User: How does this nanobody sit on its target, myotubularin related protein 7?

Target: MEHIRTPKVENVRLVDRVSPKKAALGTLYLTATHVIFVENSPDTRKETWILHSQISTIEKQATTATGCPLLIRCKNFQIIQLIIPQERDCHDVYISLIRLARPGS

Starting nanobody: QVQLQESGGGLVQPGGSLRLSCAASGSIFIISLVGWYRQAPGKQREPVAISLEINENVYAEPVKGRFTISRDNAQNKVYLQMNSLKPEDTAVYYCWLEIDLLEFESWGQGTQVTVSS

Folding the sequences together gives this model.
């Protein structure tokens, strides 16, 4: 059974729900101020930074065969979906983001 | 438990350079995210540069191309080379470390960097 021992979650898929395109596969990092997603592709190595204080809501959806979805809605109306392979990692990310993104926290 | 101690801050002229150093105590440095944050008066603390993994670094947009983070896992140190310094870089710079999705987080006490004529 694999569990988190580092500050990252691997094999996460990121979908931008406002501009739908193929899910990007990458690694998720939580930092003191931002969620950072780095795409695995060495050619593109695109970074997505989401400021915790810009998150309006976080919804953990039911786990499916493709993974555990987290739906993140931002104050600028951006909607990001993360699909996390392991339910345990999904729960841990969700709990951490709720604590970090709360207004007044 | 990890303690962090910064050094290398000071007063420097615009266009100058400084190298910040952070020494970490404890055995978990190698598996950690480590990096630098800064806070200017009246502003929120913001990221500057983070070493995500041994060969994977990210930088805040205002410092890209001017600042370089480096990591010495053998000595438990992280460095920030700051070149082409500008007055807007004036801030207290904090060393920062985390593991396990922010389950454990540690901050240094900060070192002042002032960029002024």
């Amino acid at each position: 059974m694999e569990h988190i021992r580092t500050p990252k979650v691997e094999n996460v898929r990121l979908v931008d729900r406002v501009s739908p395109k193929k899910a990007a596969l990458g690694t998720l990092y939580l930092t003191a101020t931002h969620v950072i997603f780095v795409e695995n592709s060495p050619d593109t190595r695109k970074e997505t930074w989401i400021l915790h204080s810009q998150i309006s809501t976080i919804e953990k959806q039911a786990t499916t065969a493709t993974g555990c979805p987290l739906l993140i809605r931002c104050k600028n109306f951006q909607i990001i979906q993360l699909i996390i392979p392991q339910e345990r990692d999904c729960h841990d990310v969700y709990i951490s983001l709720i604590r970090l993104a709360r207004p007044g926290s | 438990q990890v303690q962090l101690q910064e050094s290398g801050g000071g007063l420097v002229q615009p266009g100058g350079s400084l190298r910040l150093s952070c020494a970490a105590s404890g055995s978990i440095f190698i598996i950690s995210l480590v990096g630098w944050y800064r806070q200017a008066p009246g502003k929120q603390r913001e990221p500057v540069a983070i070493s995500l993994e041994i060969n994977e670094n990210v930088y805040a947009e205002p410092v890209k191309g001017r600042f370089t983070i480096s990591r010495d896992n053998a000595q438990n140190k992280v460095y920030l080379q700051m070149n082409s310094l500008k007055p807007e870089d004036t801030a207290v710079y904090y060393c920062w470390l985390e593991i396990d999705l922010l389950e454990f987080e540690s901050w240094g006490q900060g070192t002042q960097v002032t960029v002024s004529s």

Model: Its CDR loops and framework cover the target's strands around Tyr29, the Thr31–Ala32 loop and the N-terminal segment, with CDR3 reaching a helix. Numbering is sequential along each chain. All structures and outcomes here are computed predictions, with no binding measurements behind them.

User: What does Leu52Ile/Glu53Leu do?

Model: In CDR2, Leu52 rests on target Tyr29, while Glu53 hydrogen-bonds to that tyrosine and forms a salt bridge with target Lys8. Predicted affinity falls sharply, and no reliable pose emerges. Leucine cannot make glutamate's polar bonds, though either mutation could be responsible.

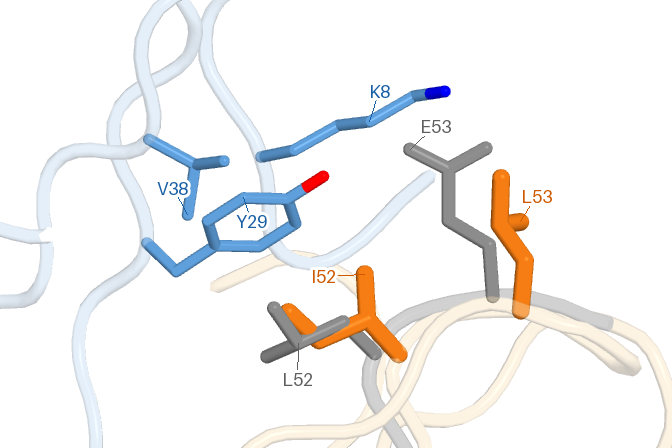
Leu52Ile/Glu53Leu overlaid on the earlier pose near target Lys8, Tyr29 and Val38, with old side chains gray, new ones orange and target residues blue. Each close-up shows one of several predicted models, with close polar atoms joined by dashes; the description keeps to bonds found in a majority of the models.

User: And Ile31Thr?

Model: Ile31, in CDR1, only grazes target Arg5 and Pro7. Predicted affinity holds steady. Threonine also just brushes that segment, suggesting a peripheral position. The starting sequence remains the working design.

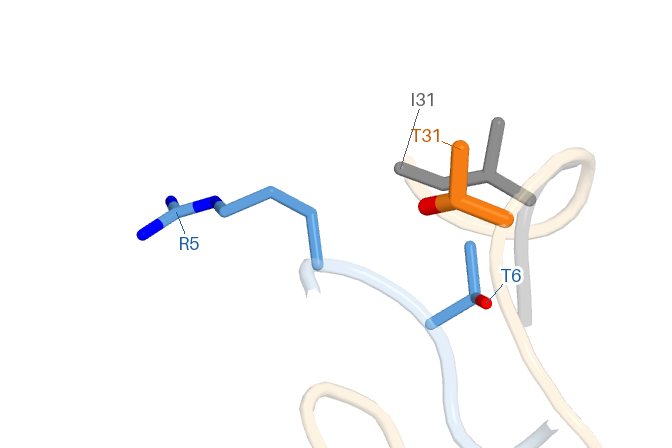
Ile31Thr beside target Arg5 and Thr6.

User: What about Glu53Asp/Val58Phe?

Model: Glu53 bonds to target Lys8 and Tyr29; Val58, also in CDR2, lies against target Glu47 and Trp49. The predicted loss is large. Asp53 keeps no stable contact, probably being too short, while Phe58 trades target Trp49 for Tyr29 and Val38. Both may contribute.

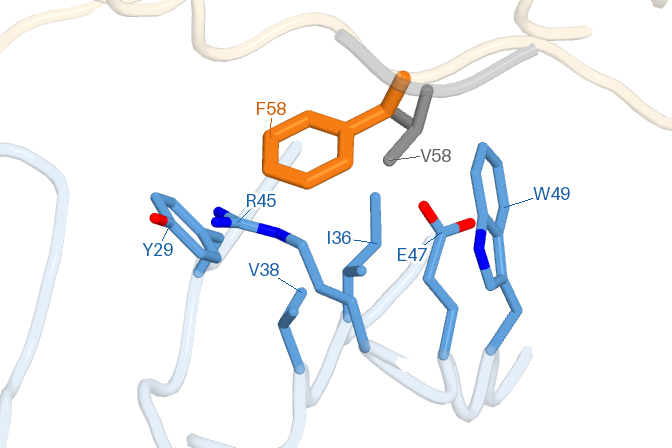
Val58Phe among target Tyr29, Val38, Glu47 and Trp49.

User: Leu102Thr/Glu105Asn?

Model: In CDR3, Leu102 nestles against target Leu30, Thr31, Ala32 and Leu100, while Glu105 skims Ala32. Predicted affinity falls. Thr102 reaches only target Arg99, Asn105 loses contact, and framework Tyr37 loses its hydrogen bonds to the target. Reduced hydrophobic burial is one plausible cause.

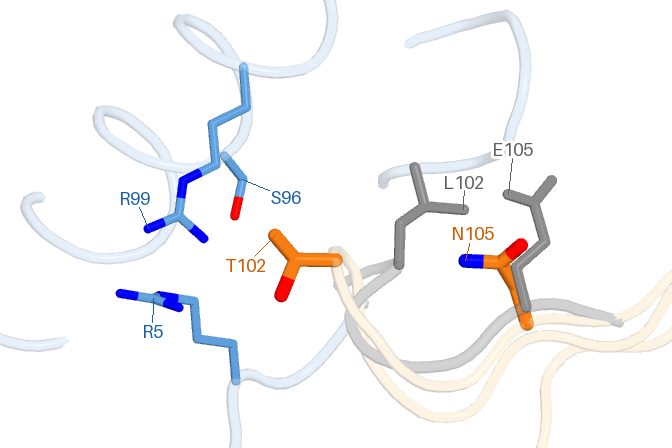
Leu102Thr/Glu105Asn near target Arg5, Ser96 and Arg99, with the old binder overlaid on the new pose.

User: How does Ile31Thr/Leu33Arg fare?

Model: Ile31 is marginal, whereas its CDR1 neighbor Leu33 sits against target Pro7 and Tyr29. Predicted affinity falls steeply, leaving no dependable pose. Since Ile31Thr alone is neutral, the likely cause is arginine's bulky, charged side chain meeting two rings.

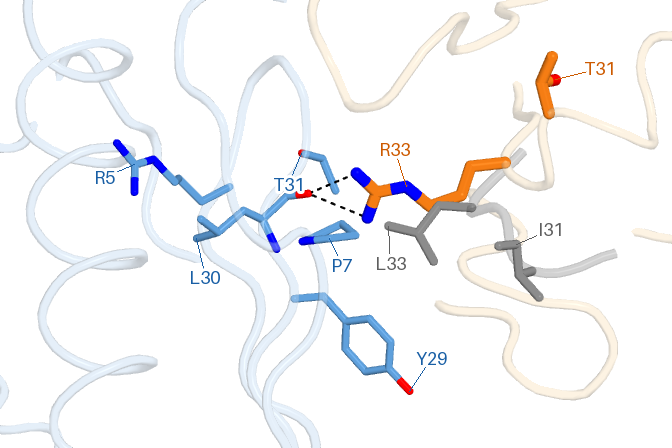
Ile31Thr/Leu33Arg near target Arg5, Pro7 and Tyr29.

User: What happens with Leu101Ile?

Model: CDR3's Leu101 contacts target Pro7, Val9 and Leu30, and its backbone hydrogen-bonds to target Ser96. This brings a predicted gain and becomes the working design. Ile101 takes over the patch of target Leu30, Thr31, Ala32 and Leu100, while Leu102 shifts toward the helix at Ser96 and Arg99. Branching nearer the backbone apparently favors a better-seated loop.

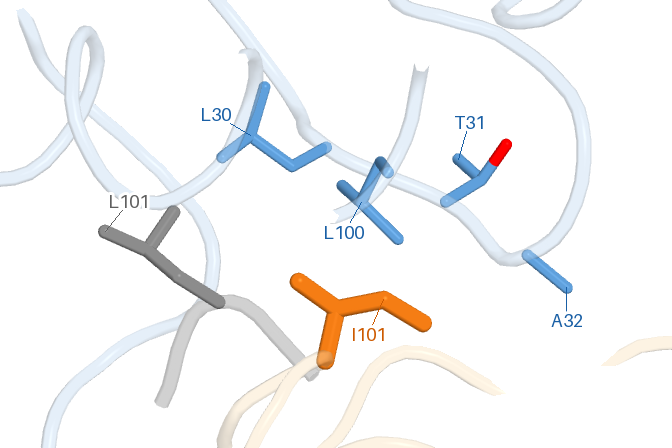
Leu101Ile against target Leu30, Thr31, Ala32 and Leu100, with the old binder overlaid on the new pose.

User: And Ile50Met/Leu52Asp?

Model: These CDR2 residues lean on target Thr31 and Tyr29, respectively. A large predicted loss follows, with no trustworthy pose. Burying aspartate against an aromatic ring is probably costly, but methionine's share is unknown.

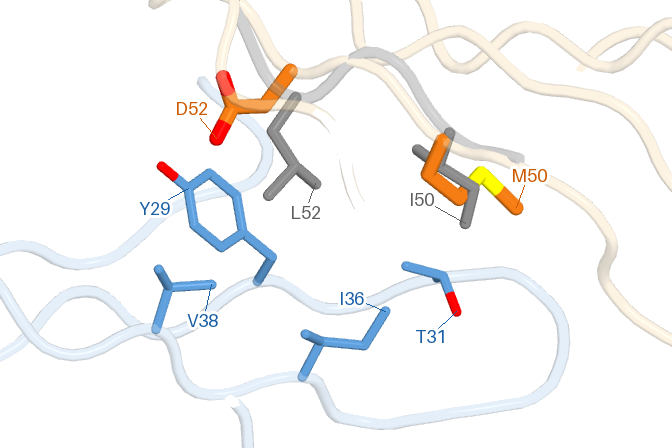
Ile50Met/Leu52Asp overlaid on the earlier pose near target Tyr29, Thr31 and Ile36.

User: What about Glu53His?

Model: Glu53 still holds target Lys8 and Tyr29. Predicted affinity falls sharply, and the binder's placement becomes uncertain. Histidine lacks the negative charge, which suggests that the salt bridge matters.

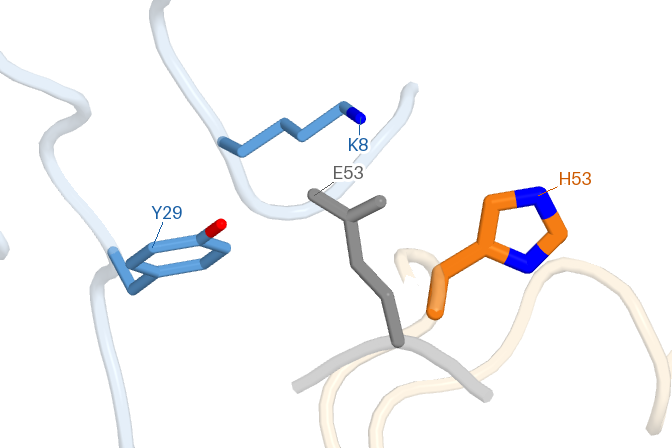
Glu53His overlaid on the earlier pose beside target Lys8 and Tyr29.

User: Glu105Pro?

Model: Glu105 makes only glancing contact with target Ala32. The predicted loss is large, and no clear pose remains. That faint contact cannot explain it; proline may distort the base of CDR3.

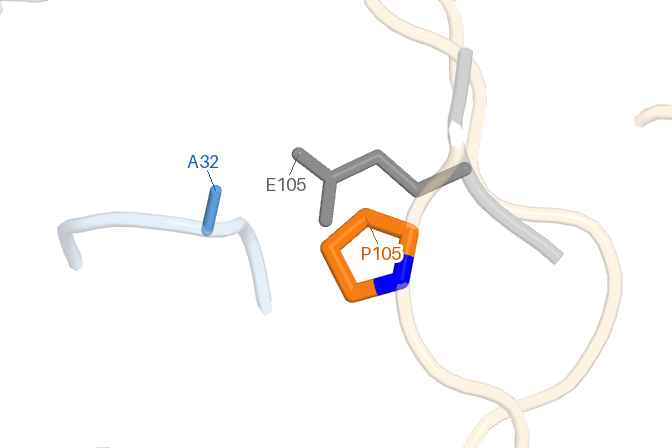
Glu105Pro near target Ala32.

User: What comes of Leu33Gln/Leu102Ser?

Model: Leu33 meets target Pro7 and Tyr29; Leu102 lies along target Ser96, Arg99 and Leu100. Predicted affinity falls a long way. Gln33 hydrogen-bonds to the backbone of target Leu30, but Ser102 leaves the helix and binder Tyr37 loses target Ala32. One new bond seemingly cannot replace the packing of two leucines.

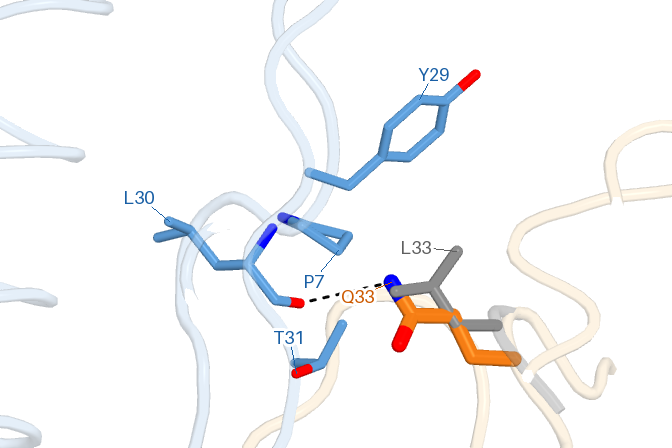
Leu33Gln near target Pro7, Tyr29 and Leu30.

User: And Leu52Lys?

Model: Leu52 presses on target Tyr29. The result is a large predicted loss, without a convincing pose. A charge probably fits poorly beside that ring and the hydrophobic strand residues nearby.

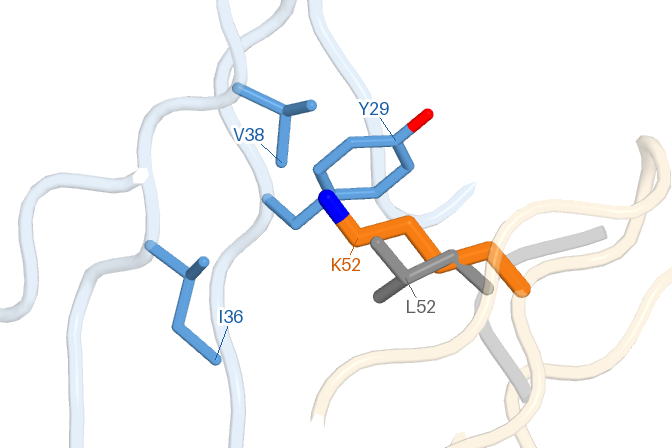
Leu52Lys overlaid on the earlier pose near target Tyr29, Ile36 and Val38.

User: How about Leu33Ile/Asp100His?

Model: Leu33 touches target Pro7 and Tyr29, and CDR3's Asp100 now forms a salt bridge with target Arg5. Predicted affinity falls heavily, with the pose unresolved. Losing the charge pair or changing the branching at position 33 could each explain it.

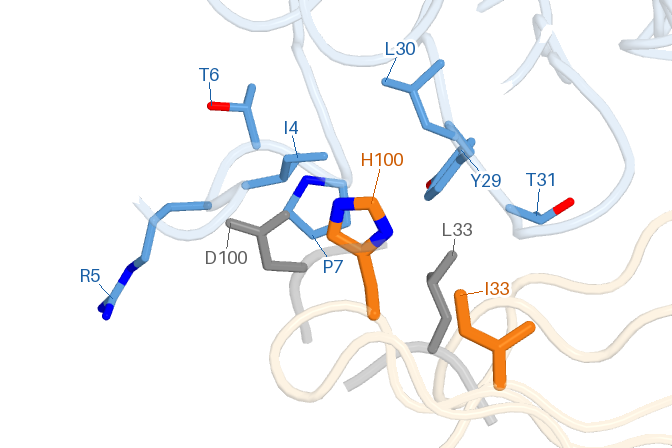
Leu33Ile/Asp100His near target Arg5, Pro7 and Tyr29.

User: Leu33Met?

Model: Leu33 again starts against target Pro7 and Tyr29. Predicted affinity is essentially unchanged, so leucine stays. Methionine keeps both contacts, presumably because it is hydrophobic and flexible, and binder Phe104 picks up target Met1.

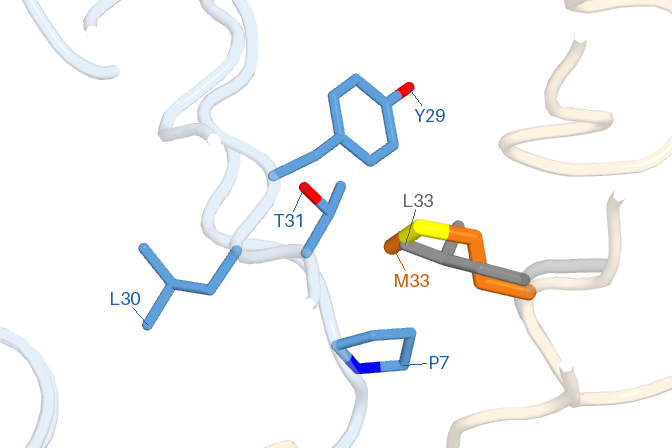
Leu33Met against target Pro7 and Tyr29.

User: What does Glu53Leu/Val58Gln do?

Model: Glu53 pairs with target Lys8 and Tyr29, and Val58 contacts target Glu47 and Trp49. There is a large predicted loss and no credible pose. This fits a need for glutamate at 53, although Gln58 is not tested separately.

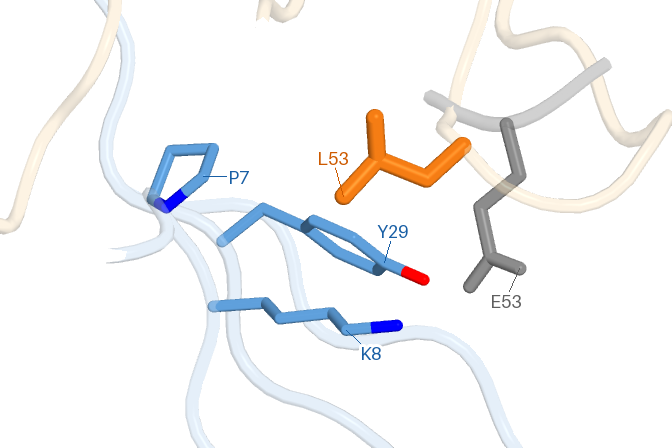
Glu53Leu overlaid on the earlier pose near target Pro7, Lys8 and Tyr29.

User: And Ile99Asn?

Model: Ile99, in CDR3, lightly brushes the target from Ile4 to Pro7. Predicted affinity falls sharply. Asn99 makes no lasting contact, Asp100 loses its salt bridge to target Arg5, and Ile101 slips off target Thr31 and Ala32. Isoleucine probably helps hold its neighbors in position.

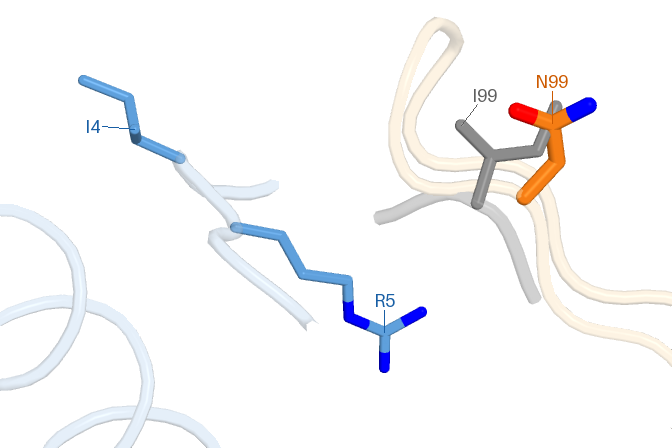
Ile99Asn near target Ile4 and Arg5.

User: What about Glu56Val/Glu105Gln?

Model: CDR2's Glu56 forms a salt bridge with target Arg45, while Glu105 skims target Ala32. Predicted affinity rises, making this the working design. Val56 just reaches target Tyr29, Gln105 still skims Ala32, and Glu53 gains packing against Tyr29. The Arg45 bridge appears dispensable, but these small contacts explain little, and neither mutation can be credited alone.

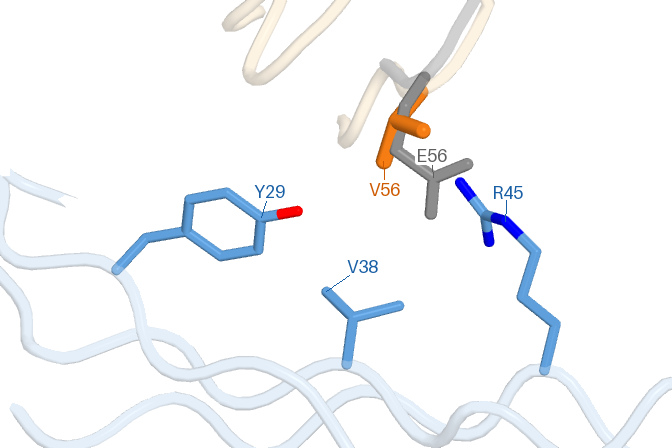
Glu56Val near target Tyr29, Val38 and Arg45.

User: Leu52Met/Asn57Tyr?

Model: Leu52 rests on target Tyr29, and CDR2's Asn57 grazes target Glu47. Predicted affinity stays about level, and neither mutation is kept. Met52 adds target Ile36, Tyr57 remains peripheral, and Glu53 loses its packing on Tyr29. Methionine seems a workable substitute for leucine.

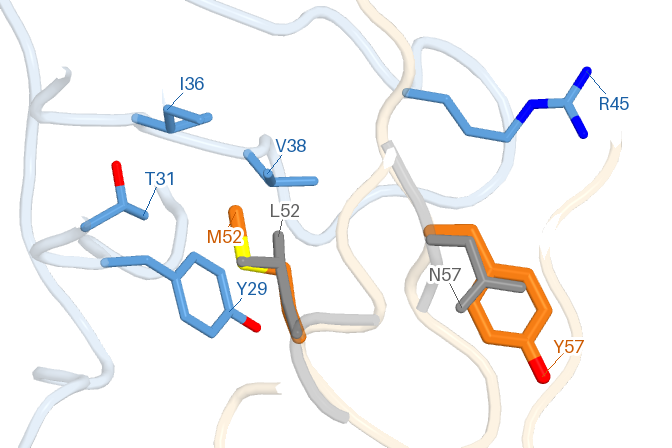
Leu52Met/Asn57Tyr near target Tyr29, Ile36 and Arg45.

User: How does Leu52Ile fare alone?

Model: Leu52's partner is still target Tyr29. The predicted loss is large. Ile52 keeps that contact, but Glu53 stops packing against target Lys8 and Tyr29. Branching next to the backbone may displace this neighbor, so hydrophobicity alone seems insufficient.

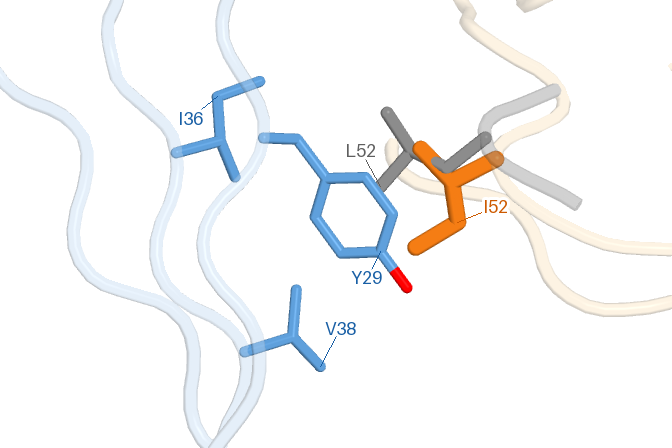
Leu52Ile near target Tyr29, Ile36 and Val38.

User: And Leu33Met/Leu102Asn?

Model: Leu33 now contacts target Pro7, and Leu102 lies on target Ser96 and Arg99. Predicted affinity falls. Met33 touches target Pro7 and Tyr29, but Asn102 scarcely reaches Arg99. Binder Tyr37 loses its hydrogen bond to target Ala32, and Asp100 its salt bridge to Arg5. Leu33Met is neutral in the earlier trial, so asparagine is the likelier cause.

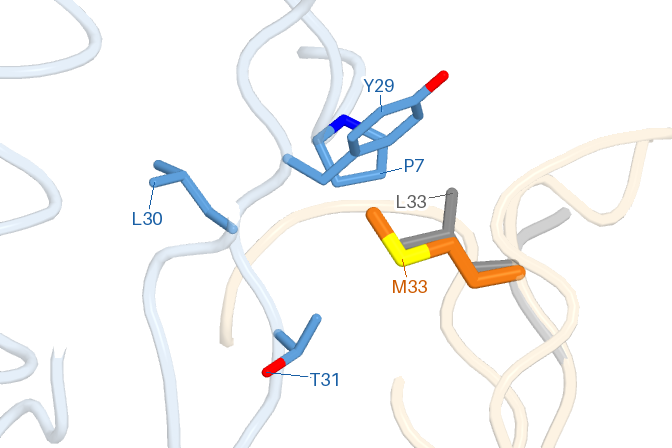
Leu33Met near target Pro7 and Tyr29.

User: Which design comes out best?

Model: The one carrying Glu56Val/Leu101Ile/Glu105Gln, with a large predicted gain over the start and a confidently modelled interface.

Final nanobody: QVQLQESGGGLVQPGGSLRLSCAASGSIFIISLVGWYRQAPGKQREPVAISLEINVNVYAEPVKGRFTISRDNAQNKVYLQMNSLKPEDTAVYYCWLEIDILEFQSWGQGTQVTVSS

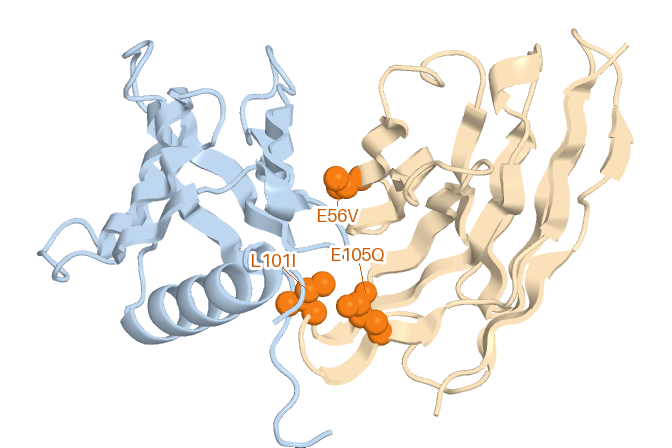
The final complex, with the target pale blue, the binder pale orange and the mutated side chains as orange spheres.

User: What does this target want from a binder?

Model: The predictions favor a hydrophobic CDR3: Ile101 on target Leu30, Thr31, Ala32 and Leu100, Leu102 on the helix, and Ile99 beside target Ile4. They favor leucine or methionine at binder positions 33 and 52, facing target Pro7 and Tyr29. Glu53 seems to need both its charge and its length to hold target Lys8 and Tyr29. Asp100 pairs with target Arg5 and Val58 meets target Trp49, though neither is mutated alone. Binder Tyr37, Trp96 and Trp107, never varied, surround target Ala32.

Binder positions 31, 56 and 57 appear more forgiving. The predictions argue against polar or charged residues at 33, 52, 99 and 102, isoleucine at 52, proline at 105, and replacing Glu53.